The binder covered a mostly helical patch of the large ribosomal subunit protein bL17 from Flavobacteriales incertae sedis, where aromatic side chains lay among basic ones. All structures and effects on binding described here were computed, and none was measured.

Target sequence: MRHKKKINHLGRKVGHRKNLIANMACSLITNKSNSINTTLSKAKELRKFIEPLFTISKNNNTHSHRILFSYLKSKFAIYHLFKNITPKIIERYGGYTRIIKIGSRLGDGAKTAIIELVV

Starting binder, an 81-residue miniprotein: DDDDDDEVSPETRRELREFARELKEDPEDASTDIIEYLELFASTGENVRAIARELIRILRDDDDSPELIREATRAVRELLQ

Backbone model:
């Protein structure tokens, strides 16, 4: 029983972080530039999250729709993914994004970066 | 006529408004775009008739282009047959 309590606490922490990353992924997919300015740490985490989803999006079928929705939680983002991103990446096998380091913010010194779609 | 089981969630309605705005900006492929978008709802087990009805309502509220309304109606009929 006590081991399950610890797992539950870790599960909630992971779920909260996953929602944050999923919202960033939807923003990357839907914005016109297909790019996000964020911290370097978040950019790296977003890349790990979104690149498998871009591979899945190459298959436009019910199975892929359900998997993509389980991660992105937004049908509007999935619509944009198939319409605007998949055609640009269909010939690639990974490496769909790049991270451009910008430097540190003056306020808190956090390392910042841009993560963007590779065309 | 079950009460509110056809209601569209506030989050879905917001996304439908964004989608409708994009259709108005680029209406050339509206029928294809609507079918592709509604197919996502079908794939995830949503009530596609309720979603389509709400989309057409949104388009009617802000649109005086009967061509877009006709394309939306045709797309919904094709998907639901």
């Amino acid at each position: 029983m006590r081991h399950k309590k610890k797992i539950n606490h870790l599960g909630r922490k992971v779920g909260h972080r996953k929602n944050l990353i999923a919202n960033m992924a939807c923003s990357l997919i839907t914005n016109k530039s297909n790019s996000i300015n964020t911290t370097l740490s978040k950019a790296k985490e977003l890349r790990k999250f979104i690149e498998p989803l871009f591979t899945i999006s190459k298959n436009n079928n019910t199975h892929s729709h359900r998997i993509l929705f389980s991660y992105l939680k937004s049908k509007f983002a999935i619509y944009h993914l198939f319409k605007n991103i998949t055609p640009k990446i269909i010939e690639r096998y990974g490496g769909y994004t790049r991270i451009i380091k910008i430097g540190s913010r003056l306020g808190d010194g956090a390392k910042t970066a841009i993560i963007e779609l590779v065309v | 006529d079950d009460d509110d089981d056809d209601e569209v969630s506030p989050e879905t309605r917001r996304e439908l408004r964004e989608f409708a705005r994009e259709l108005k900006e680029d209406p050339e492929d509206a029928s294809t775009d609507i079918i592709e978008y509604l197919e996502l709802f079908a794939s995830t087990g949503e009530n596609v008739r309720a979603i389509a009805r709400e989309l057409i309502r949104i388009l009617r509220d802000d649109d005086d282009s009967p061509e877009l309304i006709r394309e939306a109606t045709r797309a919904v009929r094709e998907l639901l047959q």

The binder's first helix lay against the target's Ser74, Phe76, Tyr79 and His80, while its second ran from target Lys83 past Lys75 to His65. Each mutant was compared with the parent, the leading design at that point, initially the starting binder. Every swap below is in the binder.

E15N/E18I changed two first-helix glutamates that touched target Phe76; Glu15 also hydrogen-bonded to target Ser74. Scored against the target, it showed a large predicted loss in affinity. Both new residues reached Phe76, but the Ser74 bond vanished and binder Phe19 and Glu22 left the ring. Asparagine may have been too short to anchor the helix.

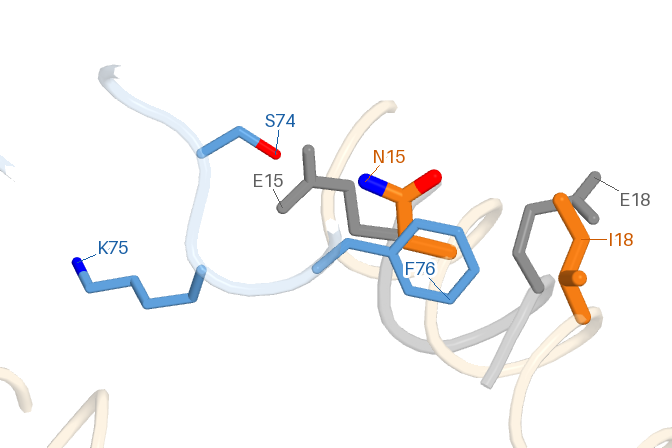
E15N/E18I beside target Ser74, Lys75 and Phe76, with old side chains gray, new ones orange and target residues blue. Here and below, any dashes link polar atoms that lie close in one sampled model; the text goes by what most predictions agree on, which may be fewer bonds.

F19W/E22T/E36Q replaced Phe19, which rested on target Phe76 and Tyr79, Glu22, which hydrogen-bonded to target His80, and Glu36, which grazed Tyr79. The prediction classed it as affinity-reducing. Trp19 kept both aromatic partners, but Thr22 touched His80 without bonding, and binder Tyr37 lost Phe76, perhaps displaced by the larger ring.

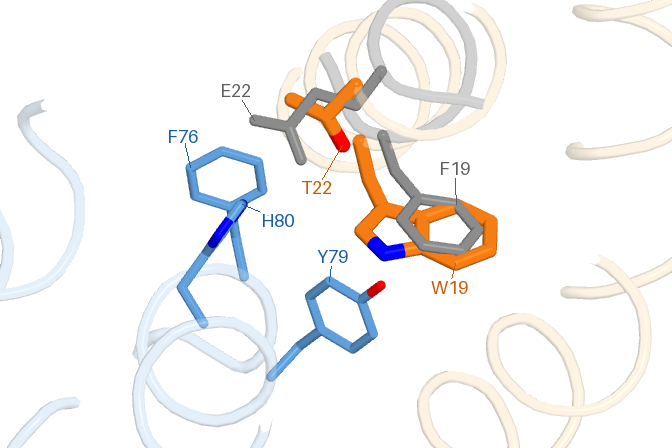
E22T and F19W with target Phe76, Tyr79 and His80.

F41V/S43Y altered the second helix, where Phe41 leaned on target Lys75 and Ser43 hydrogen-bonded to target His65 and, through the backbone, Arg66. The computed verdict was strongly destabilizing for binding. No reliable placement emerged; tyrosine may have overfilled serine's site, or valine left Lys75 uncovered.

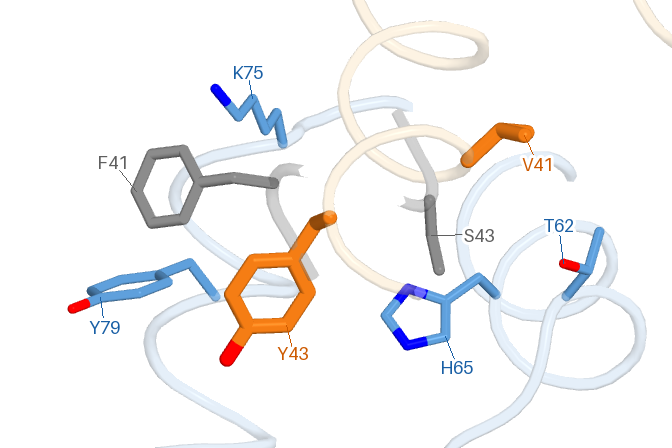
S43Y and F41V with target Thr62, His65, Lys75 and Tyr79.

E22D/Y37K/L40I changed the partner of target His80 and two central residues: Tyr37 touched target Lys75, Phe76 and Tyr79, and Leu40 touched His65, Lys75, Ile78 and Tyr79. Predicted affinity fell sharply. The binding mode became uncertain, plausibly because a positive charge had replaced a ring beside Lys75.

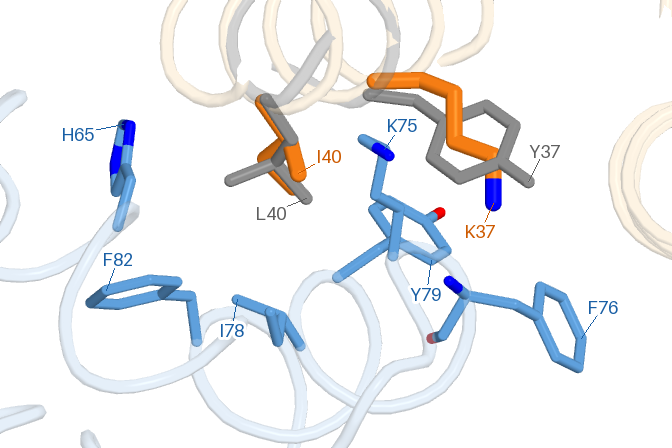
L40I and Y37K, laid onto the parent's pose, near target Lys75, Phe76, Ile78 and Tyr79.

F41Y/T44N swapped two neighbors of target Lys75, of which Thr44 hydrogen-bonded to it and also touched target Phe69. The mutant was classed as strongly affinity-reducing in the prediction. It found no dependable pose, possibly because both swaps added polarity where nonpolar contact mattered.

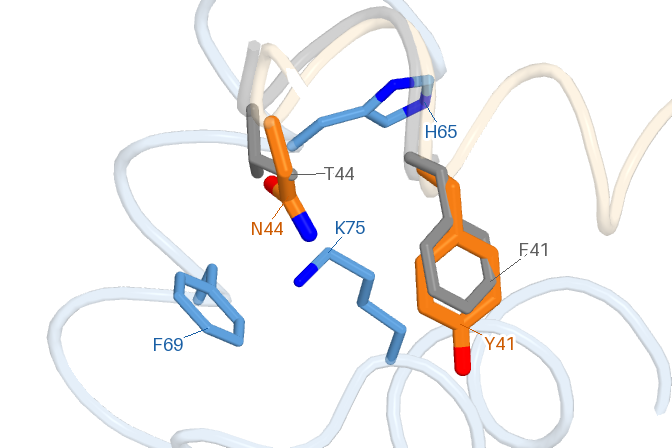
T44N and F41Y, laid onto the parent's pose, near target His65, Phe69 and Lys75.

E11S/T12N/Y37F changed two first-helix residues without lasting target contacts and removed the hydroxyl from the central Tyr37. The modelled verdict was stabilizing for binding, and this mutant became the parent. Phe37 kept tyrosine's partners. Asn12 hydrogen-bonded to target Lys75 and Glu15 to its backbone, while Thr44 let go of it. Tighter engagement of the first helix may explain the gain, though no swap was isolated.

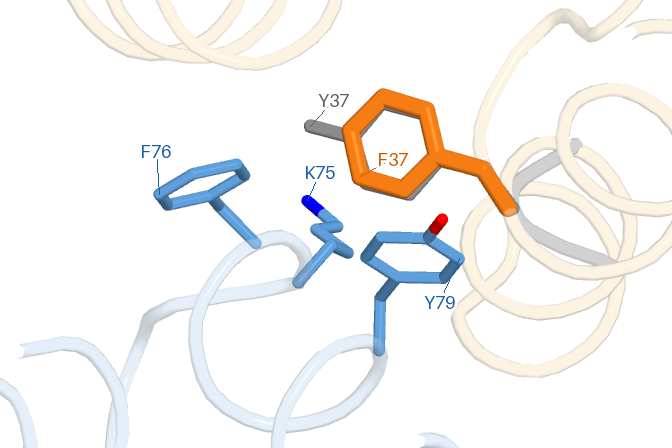
Y37F with target Lys75, Phe76 and Tyr79, the earlier binder laid onto the mutant's pose.

E22Y/G45Y replaced the glutamate bonded to target His80 and a loop glycine with no regular partner. The result was a predicted loss in affinity. Tyr22 added contact with target Tyr79 and Tyr45 bonded to Arg66, but the His80 bond disappeared. That bond, or glycine's backbone freedom, may have been worth more than the added surface.

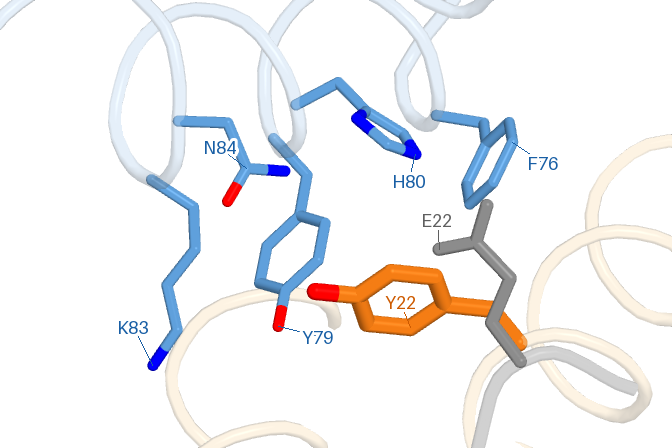
E22Y with target Phe76, Tyr79 and His80.

E15S/F19Y/E39T changed Glu15, which held target Ser74 and the Lys75 backbone, Phe19 in the aromatic cluster, and Glu39, which brushed target His65. It was predicted to be affinity-reducing. Ser15 bonded to the backbone of Lys75 and Phe76 but missed Ser74, probably for lack of reach. Tyr19 kept its partners, while binder Phe37 lost Phe76.

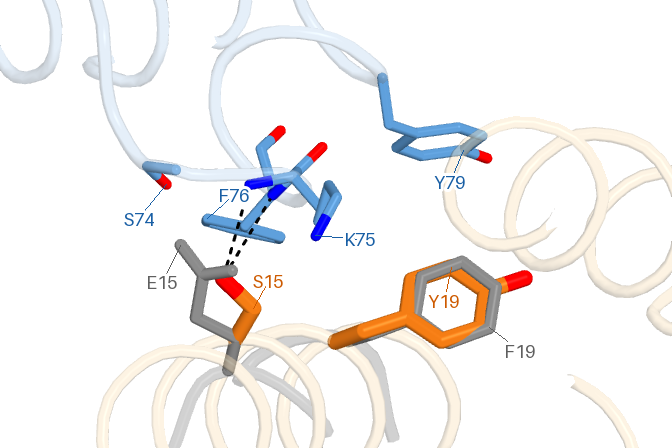
E15S and F19Y with target Ser74, Lys75, Phe76 and Tyr79.

E15F/E46D replaced the same Glu15 and shortened Glu46, a loop residue salt-bridged to target Lys75. The computed verdict was destabilizing for binding. Asp46 kept the bridge, but Phe15 could make no side-chain hydrogen bonds, and binder Phe19 and Phe37 both left target Phe76. Losing the polar anchor may have loosened the cluster.

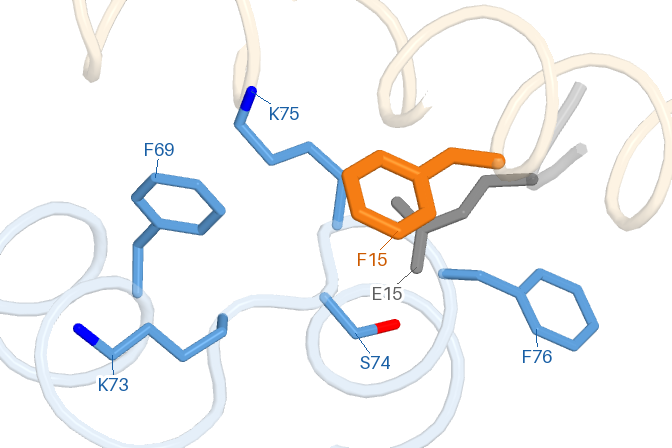
E15F with target Ser74, Lys75 and Phe76.

F37I/E46I/N47I put isoleucine in place of the central ring, the acid paired with target Lys75, and a loop residue without steady contacts. A large drop in affinity was predicted. The complex could not be modelled with confidence, perhaps because flat packing and charge pairing at Lys75 were removed together.

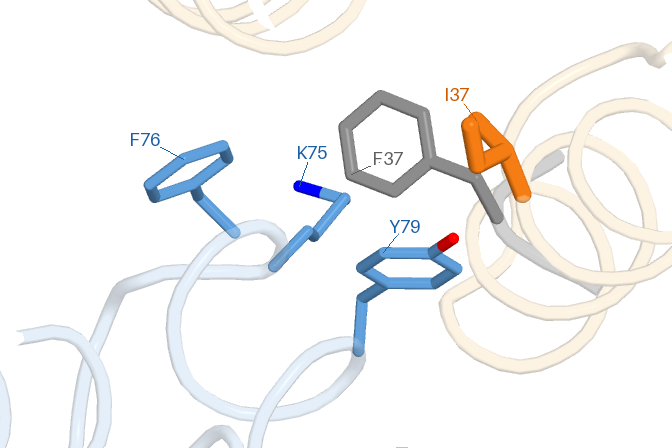
F37I with target Lys75, Phe76 and Tyr79.

E36L/T44V changed Glu36, which only skimmed target Tyr79, and Thr44, which rested on target Phe69. The prediction classed it as affinity-enhancing, and it became the parent. Leu36 settled against Tyr79 and Phe82, Val44 kept Phe69, and binder Asp33 drew against target Lys83. Nonpolar side chains probably suited these rings, and threonine's hydroxyl had already lost its Lys75 bond. The individual contributions were not separated.

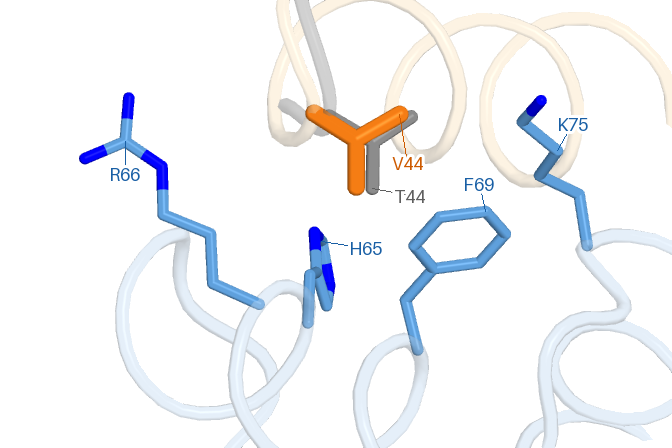
T44V with target His65, Arg66, Phe69 and Lys75.

F37M/E46K replaced the ring touching target Lys75, Phe76 and Tyr79 and reversed the charge paired with Lys75. The mutant was modelled as destabilizing for binding. Met37 kept the same neighbors, but Lys46 left the interface, and binder Glu15 bridged to Lys75 instead. Repulsion between the lysines was a likely cause.

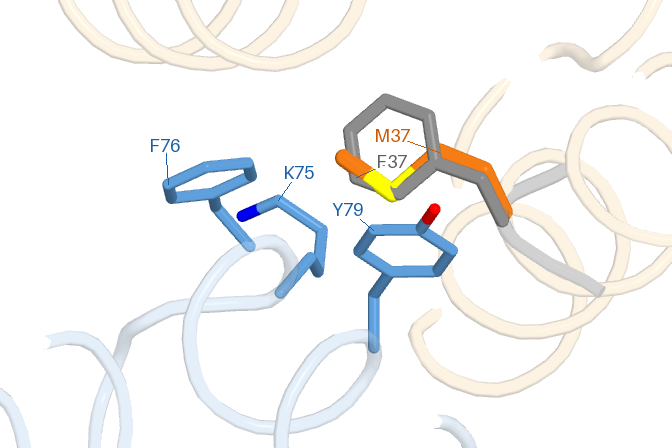
F37M with target Lys75, Phe76 and Tyr79.

F37Y/E39S restored the central hydroxyl and shortened Glu39, at the fringe of target His65. It gave essentially no change in predicted affinity. Contacts stayed as they were, suggesting that either ring served at position 37 and that the earlier gain owed more to the swaps accompanying Y37F. The parent was kept.

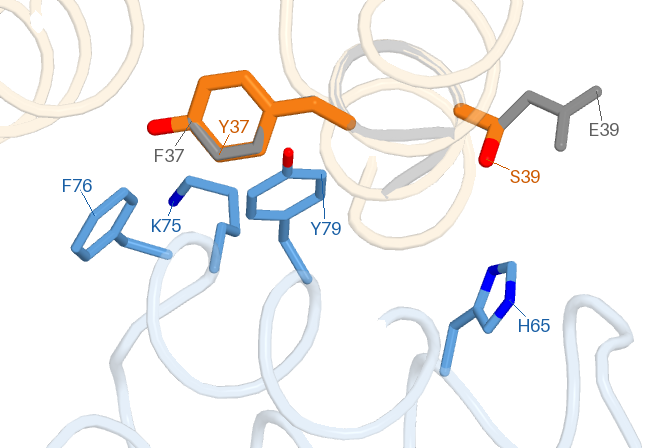
F37Y and E39S with target His65, Lys75, Phe76 and Tyr79.

E15K/F19L/D33E changed the anchor at target Ser74, the ring against Phe76 and Tyr79, and Asp33, salt-bridged to target Lys83. It was classed as strongly affinity-reducing in the model. No trustworthy pose remained. A lysine near target Lys75 and a missing ring were both plausible causes.

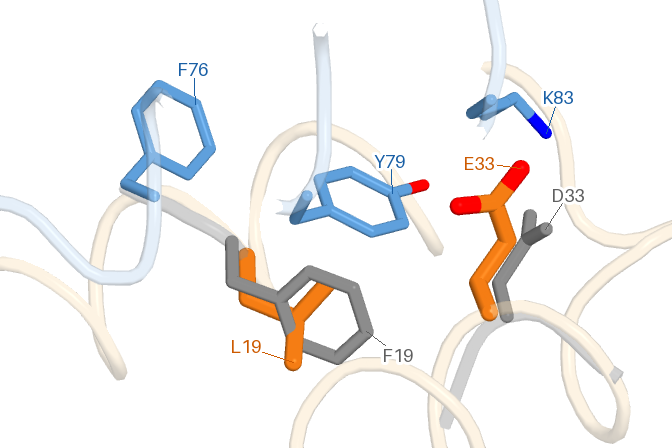
D33E and F19L, laid onto the parent's pose, near target Phe76, Tyr79 and Lys83.

E18N/F41Y/S43R replaced residues touching target Phe76, Lys75 and His65, respectively. The predicted verdict was strongly destabilizing for binding. Yet the contacts survived, and Arg43 added a hydrogen bond to target Asn60, so the contacts did not explain the loss.

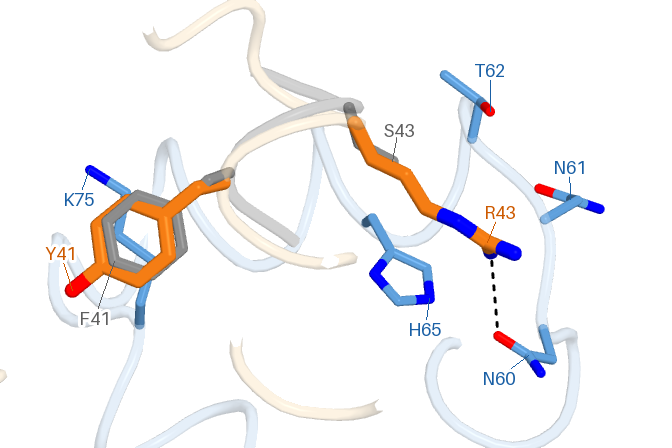
S43R and F41Y with target Asn60, Thr62, His65 and Lys75.

N12H/E22W/S43A changed residues hydrogen-bonded to target Lys75, His80 and His65, respectively. Computed affinity dropped steeply. His12 hardly reached Lys75, Trp22 and Ala43 touched their histidines without bonding to them, and binder Glu46 lost its salt bridge. Packing apparently could not replace these polar links.

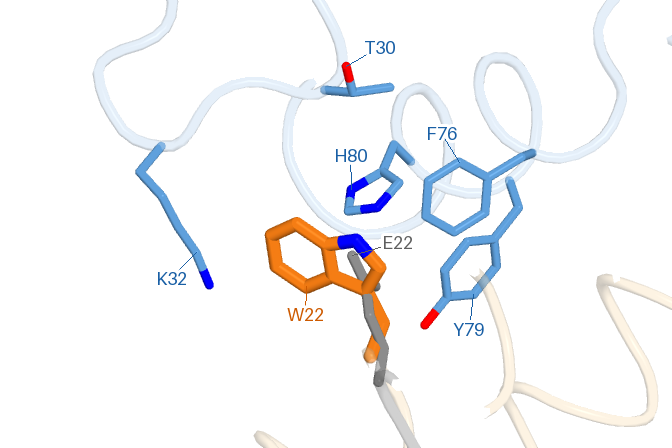
E22W with target Phe76, Tyr79 and His80.

N12T/E15Q/L40I altered the partners of target Lys75 and Ser74, along with Leu40, whose neighbors now included target Phe82. The prediction was affinity-reducing. Thr12 disengaged, Gln15 kept a bond to the Phe76 backbone but lost Ser74, and Ile40 missed Phe82. Glutamate's charge and leucine's shape may both have mattered.

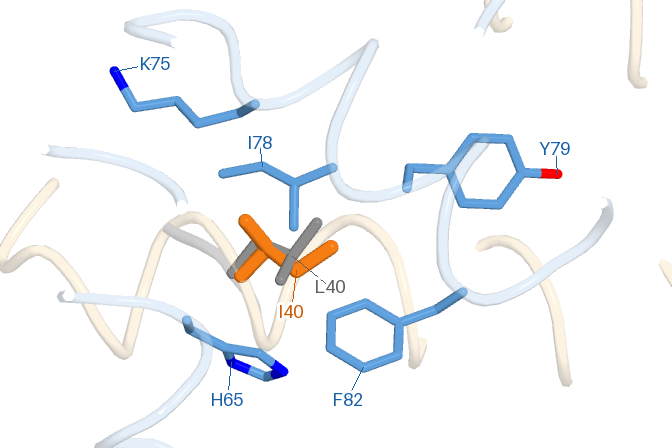
L40I with target His65, Lys75, Ile78, Tyr79 and Phe82.

E15K/E46S removed the acids flanking target Lys75, one bonded to its backbone and the other paired with its charge. The modelled verdict was strongly destabilizing for binding. Ser46 hydrogen-bonded to Lys75, but Lys15 lost glutamate's bonds, Asn12 released Lys75, and binder Glu18 and Glu22 left target Phe76. The more positive surface probably suited this basic patch poorly.

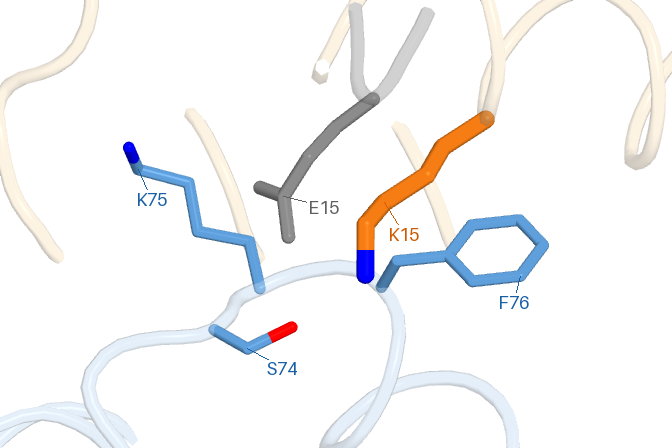
E15K with target Ser74, Lys75 and Phe76.

The best design overall carried E11S/T12N/E36L/Y37F/T44V, with a confidently modelled interface and better predicted binding than the start.

Final binder: DDDDDDEVSPSNRRELREFARELKEDPEDASTDIILFLELFASVGENVRAIARELIRILRDDDDSPELIREATRAVRELLQ

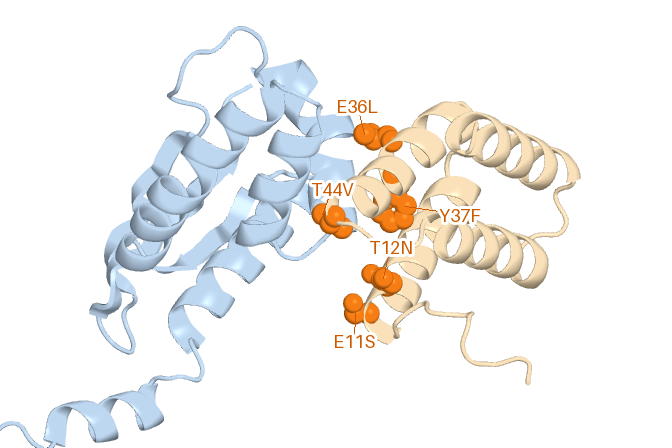
The final complex, with the target pale blue, the binder pale orange and side chains that differ from the start as orange spheres.

The predictions favored a nonpolar center ringed by polar anchors, although swaps always came in groups, so each preference remains an inference. In the center, binder Phe19 and either phenylalanine or tyrosine at 37 met target Phe76 and Tyr79. Leu36 and Leu40 covered Tyr79 and Phe82, Phe41 lay along Lys75, and Val44 met Phe69.

Around it, the favored binder residues were Asn12 and an acid at 46, preferably glutamate, for target Lys75; Glu15 for Ser74 and the adjoining backbone; Glu18 against Phe76; Glu22 for His80; Asp33 for Lys83; and a small, hydrogen-bonding Ser43 for His65. Position 39 appeared tolerant of serine. The predictions argued against positive charge near target Lys75, nonaromatic residues at binder position 37, tyrosine or valine at 41, and trading the hydrogen bonds at 15, 22 or 43 for bulk.